# Redesigning a minibinder for a molybdopterin synthase subunit

The target is the molybdopterin synthase sulfur carrier subunit from Parasutterella muris: MSVKVLYFASLKDKVLKGEDSLELPEDVTTVEDLINYLSENDEALKAAFEEMPRLRFAVNQEMAKESTKIKDGDEVAFFPPVTGG

The starting binder has 92 residues: PSKEEIKKFGDIEVVDFDDLKDLISLFNSVMKEVENKSSEEKREIVNDSFDEFIENIFKKIREEVKDEDEQEKAMDNFFVLSLKVRREIINQ

Predicted starting complex, target first:
């Protein structure tokens, strides 16, 4: 399963990349599964996800939840939560 | 996406109309910049251009919108709009 992942703002700065093109195992089917996969395979992303428990997600330009299903060709964007205020 | 289509997705009344004009201007500028670029260069340019613009808009929303729930909704709506515009440029 091929998925494009985007990282924005302070998340991009923290992980030192704005984009990943991934080939995912077929048992990765939700945003939550993707987060777990990324955390297991990238220590910078693991640290970022642990520091930002309220990250926002979008799948194919629509707001998503951790339970949102992903499929081949999808684009998943992560952006940091509102901090302060 | 047309100006009206962008405004429809960005039905964010707390974000200044000038910010929508800036998004349209950014869209046109980036469209011109990427015309002769490789797919990887195009994606890099688009991501860098929109990342800075999104940060500036989020900062403005944090400063101008007092209600935390409205602030989060405005940021979500604008982020989605930006992703749609980004997608349009990449698919040109």
């Amino acid at each position: 399963m091929s998925v494009k992942v985007l990282y924005f703002a302070s998340l991009k700065d923290k992980v030192l990349k704005g984009e990943d093109s991934l080939e995912l195992p077929e048992d990765v089917t939700t945003v939550e599964d993707l987060i777990n996969y990324l955390s297991e395979n990238d220590e910078a992303l693991k640290a970022a996800f642990e520091e930002m428990p309220r990250l926002r997600f979008a799948v194919n330009q629509e707001m998503a939840k951790e339970s949102t299903k992903i499929k081949d060709g999808d684009e998943v964007a992560f952006f940091p939560p509102v901090t302060g205020g | 996406p047309s100006k009206e289509e962008i405004k429809k997705f960005g039905d964010i009344e707390v974000v200044d109309f000038d910010d929508l004009k800036d998004l349209i201007s950014l869209f046109n500028s980036v469209m011109k910049e990427v015309e002769n670029k490789s797919s990887e260069e195009k994606r890099e340019i688009v991501n860098d251009s929109f990342d800075e613009f999104i940060e500036n808009i989020f900062k403005k929303i944090r400063e101008e919108v007092k209600d935390e729930d409205e602030q989060e909704k405005a940021m979500d709506n604008f982020f989605v709009l930006s992703l749609k515009v980004r997608r349009e440029i990449i698919n040109q």

Binder helices 3 and 4 cover a hydrophobic patch on the target's strands (L6, F8, A77, F79), bordered by its charged K12, E19, R54, R56 and E75 and its loop residues Q61, M63 and V82. All structures and binding outcomes here are predictions, with no measurements behind them.

Each design modifies the template, the best sequence so far, and is compared with it. Residues belong to the binder unless assigned to the target.

## 1. D76->L + L83->Q

D76 forms a salt bridge with target R56, and L83 rests against target F8, Q61 and A77. What happens when both are replaced?

Binding is predicted to be far worse, and no reliable pose emerges. Losing the charge pair, putting a polar group on the hydrophobic patch, or both may be responsible.

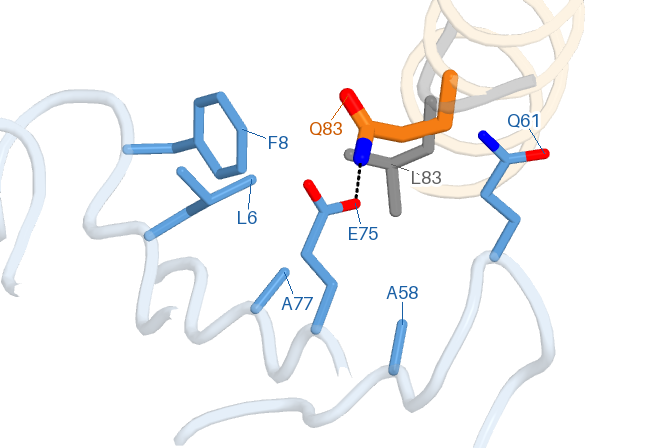
L83->Q, with the old side chain gray, the new one orange, and target residues including F8, Q61 and A77 blue. Dashes in these pictures mark polar contacts in a single prediction; the description keeps to bonds found in a majority of the models.

## 2. K84->M + R87->H

K84 and R87 both lean on target Q61. How do methionine and histidine compare?

The pair is predicted to be deleterious. Both still reach target Q61, while I54 leaves target F8 and F58 shifts from target F79 to V82. These indirect changes may explain the cost.

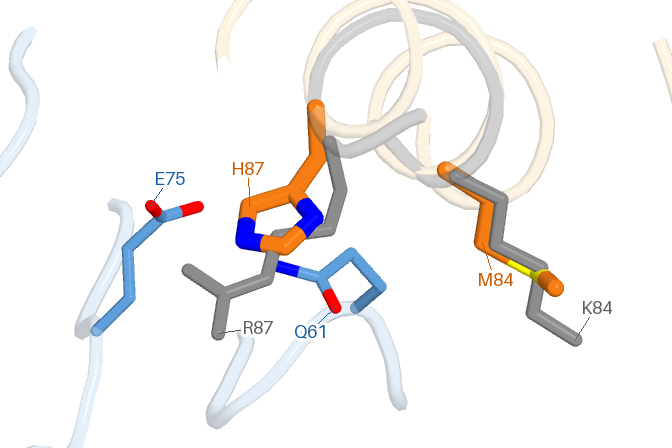
K84->M + R87->H beside target Q61 and E75.

## 3. R62->K + S82->F

R62 grazes target V82 and T83, and S82 has no steady partner. What do these replacements do?

They are predicted to boost binding, and this design becomes the template. K62 remains peripheral, while F82 meets target F8. Aromatic packing probably outweighs the contacts lost at I54, E55 and R87, though neither replacement is tested alone.

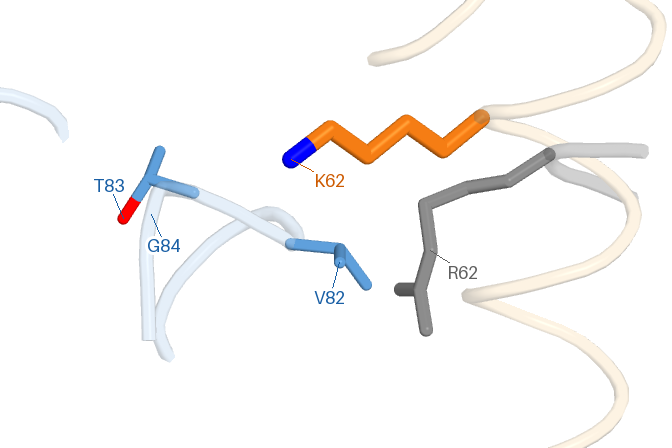
R62->K near target V82, T83 and G84.

## 4. D48->E + E72->D

D48 pairs with target K12, and E72 with target R54. Does the length of these acids matter?

The change is predicted to be neutral. D72 keeps its salt bridge, whereas E48 only brushes target K12, suggesting that the bridge from position 48 is dispensable.

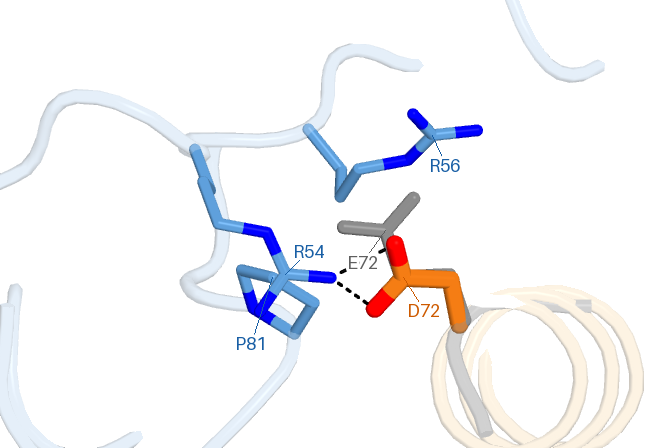
E72->D with target R54, R56 and P81.

## 5. R43->L + K84->P

R43 pairs with target E19 near the like-charged target K4, and K84 touches target Q61. What follows from leucine and proline?

Predicted binding falls sharply. Both positions nearly lose contact, and the pose shifts. Proline probably distorts helix 4, and the missing salt bridge may add to the damage.

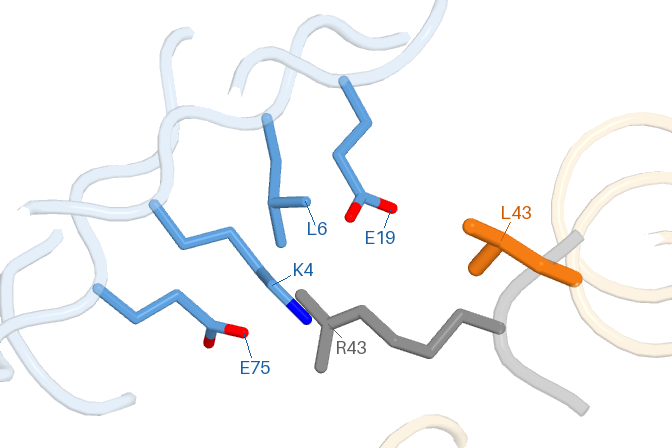
R43->L with target K4, L6, E19 and E75.

## 6. V80->T + L83->Y

V80 touches target M63, and L83 sits on target F8, Q61 and A77. How do hydroxyl-bearing side chains fare?

This design is predicted to bind far worse. T80 has no lasting contact, Y83 trades target F8 and A77 for target A58, M63 and F79, and binder F79 loses target F8. Tyrosine may be too bulky for leucine's place.

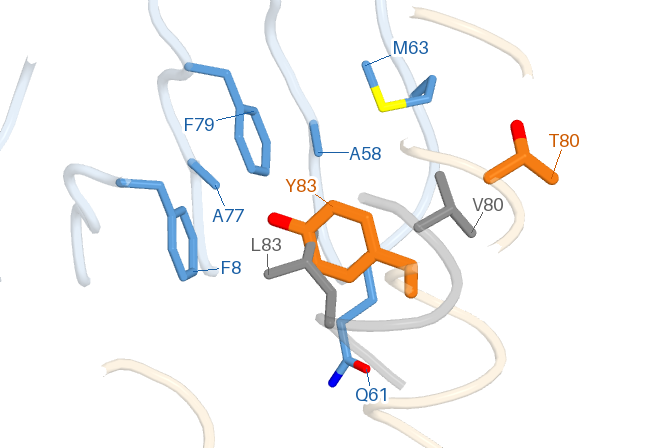
V80->T + L83->Y among target F8, A58, Q61 and M63.

## 7. R43->I + D76->E

R43 bridges to target E19, and D76 to target R56. What if one loses its charge and the other lengthens?

Together they are predicted to diminish binding. E76 retains its partners, but I43 hardly reaches target E19, making that lost bridge the likelier cause.

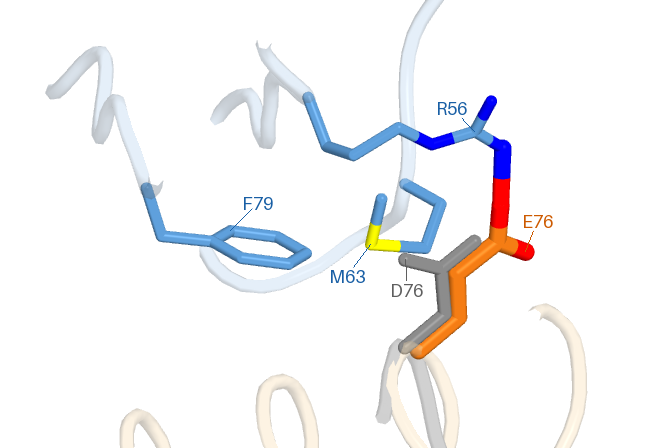
D76->E beside target R56, M63 and F79.

## 8. N47->Y + F58->L

N47 hydrogen-bonds to target K12 and E19, while F58 lies against target F79 and V82. What comes of adding one ring and removing another?

Predicted binding is about the same. Y47 settles against target K12 and G18, and L58 almost leaves the interface. New contacts from E68 and E72 may compensate.

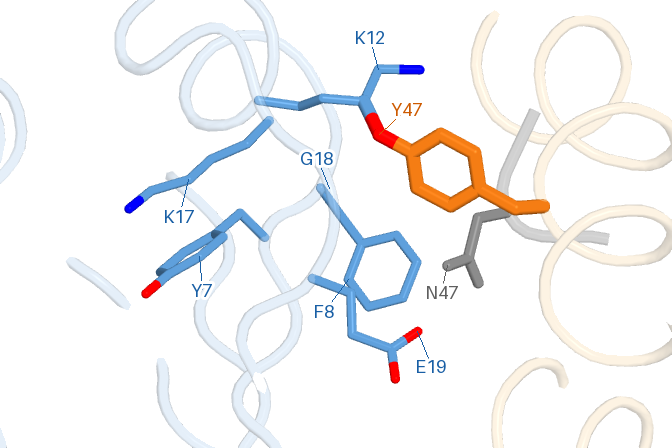
N47->Y near target K12, G18 and E19.

## 9. N47->Q + L83->F

N47 bonds to target K12 and E19, and L83 contacts target F8, Q61 and A77. How do larger relatives perform?

They are predicted to be deleterious. Q47 bonds to the backbone of target Y7 and G18. F83, like tyrosine before it, leaves target F8 and A77, and neighboring contacts disappear, suggesting that a ring fits poorly here.

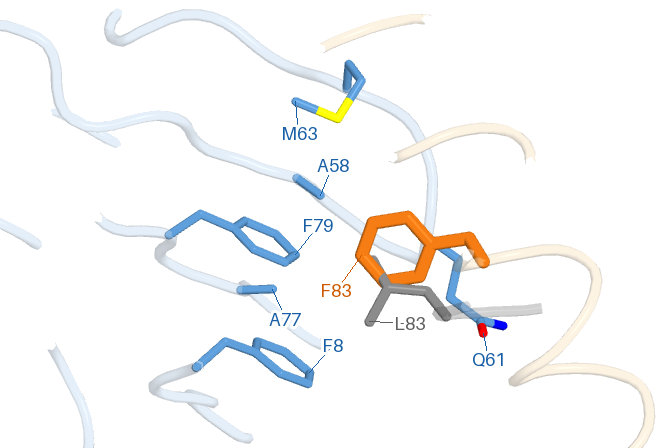
L83->F among target F8, A58, Q61 and F79.

## 10. F82->Y + K84->L

F82 touches target F8, and K84 target Q61. What is the effect of gaining a hydroxyl and losing a charge?

The predicted effect is neutral, and both contacts persist. Position 82 seems to accept either ring, and position 84 apparently needs no charge.

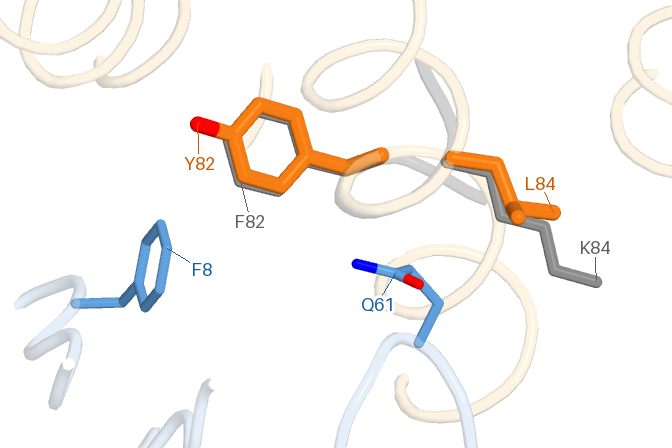
F82->Y + K84->L with target F8 and Q61.

## 11. D51->Y + F58->L

D51 pairs with target K12, and F58 covers target F79 and V82. Where do these replacements lead?

Little change in binding is predicted. Y51 touches target A9 and hydrogen-bonds to target D13, perhaps offsetting the lost salt bridge. L58 again makes only glancing contact.

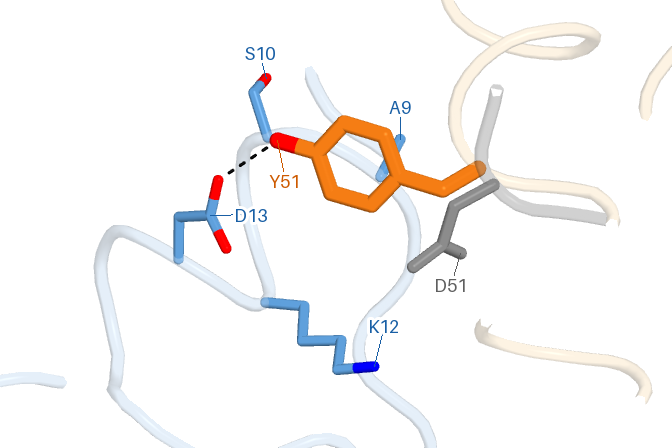
D51->Y beside target A9, K12 and D13.

## 12. I6->V + F58->K

I6 has no steady target contact, while F58 meets target F79 and V82. How do valine and lysine fare?

This design is predicted to bind better and becomes the template. V6 stays off the interface, K58 keeps target V82, and E68 and E72 gain contacts along target P81 to T83. A flexible lysine may let that loop settle closer, although its effect is not isolated.

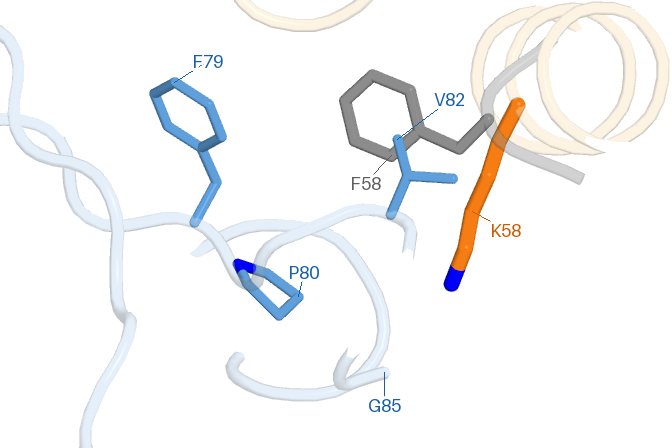
F58->K with target F79, P80, V82 and G85.

## 13. E52->K + F79->A

E52 lacks a regular partner, whereas binder F79 nestles against target F8 and F79. What do a charge reversal and a smaller side chain bring?

The combination is predicted to diminish binding. K52 finds no partner either, and A79 retains target F79 but loses target F8. Reduced hydrophobic burial is the likely reason.

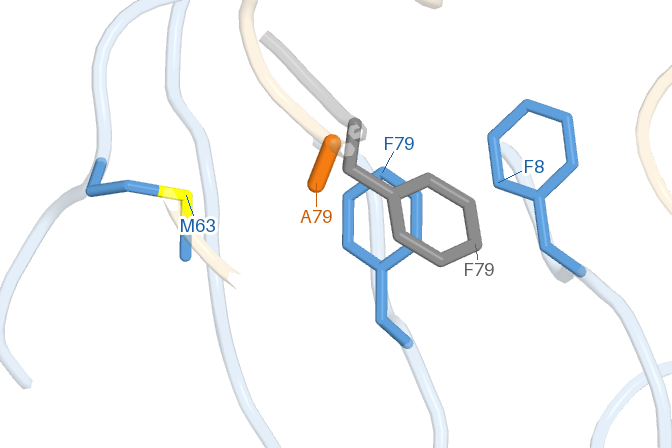
Binder F79->A facing target F8, M63 and F79.

## 14. N47->D + I54->F

N47 bonds to target K12 and E19, while I54 now has no steady contact. What happens with an acid and a ring?

Worse binding is predicted. D47 loses the hydrogen bonds, F54 gains nothing, and R86 loses its bridge to target E19. Repulsion between D47 and target E19 may contribute.

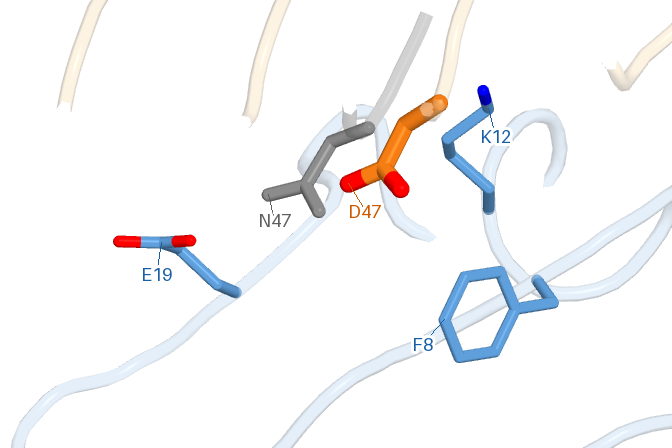
N47->D near target F8, K12 and E19.

## 15. D51->S + I54->F

What if the same replacement of the unengaged I54 accompanies a change at D51, which pairs with target K12?

This is also predicted to be deleterious. S51 only skims target K12, and N47 loses its hydrogen bonds. Unlike tyrosine, serine seems to offer no substitute contacts, but F54, though still unengaged, could be at fault in both designs.

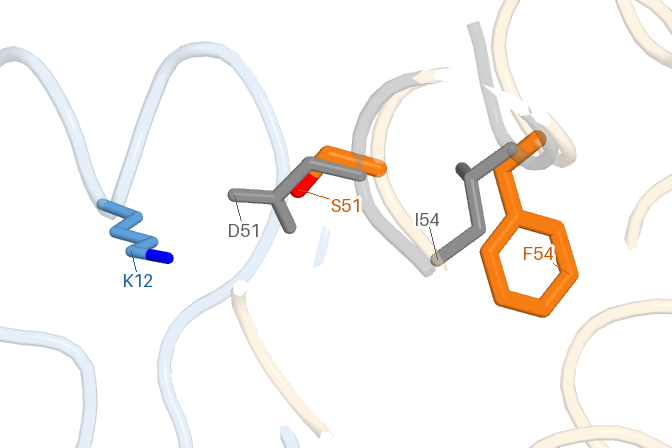
D51->S + I54->F with target K12.

## 16. N36->G + N91->E

Neither N36, in a loop, nor N91, in helix 4, steadily touches the target. Does replacing them matter?

The pair is predicted to be beneficial and is carried forward. Neither new residue engages the target. K58 gains a hydrogen bond to the backbone of target G85, while E72 loses one to target T83. The contacts do not clearly explain the gain.

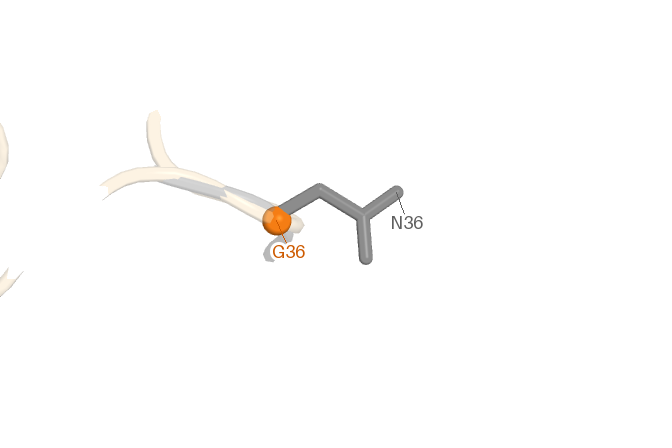
N36->G, with no target residue close enough to draw.

## What does this target want from a binder?

The best design, predicted to bind far better than the start, carries I6->V + N36->G + F58->K + R62->K + S82->F + N91->E: PSKEEVKKFGDIEVVDFDDLKDLISLFNSVMKEVEGKSSEEKREIVNDSFDEFIENIKKKIKEEVKDEDEQEKAMDNFFVLFLKVRREIIEQ

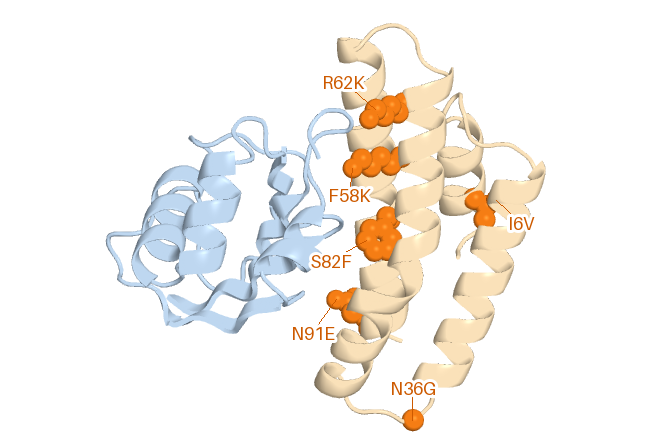
The final complex, with the target pale blue, the binder pale orange and the changed side chains as orange spheres.

The predictions favor a hydrophobic face on helix 4: F79, an aromatic residue at 82 and leucine at 83 around target F8, with V80 against target M63. Around it they favor complementary charges, with R43 and R86 facing target E19 and E75, and acids at 72 and 76 facing target R54 and R56. N47 and D51 hold target K12, though tyrosine appears tolerated at either position. K58, E68 and E72 engage the target's C-terminal loop.

Because replacements come in pairs, individual preferences remain inferences. The predictions argue against polar or aromatic residues at 83, alanine at 79, proline in helix 4, hydrophobic residues at 43, and possibly aspartate at 47, serine at 51 or phenylalanine at 54.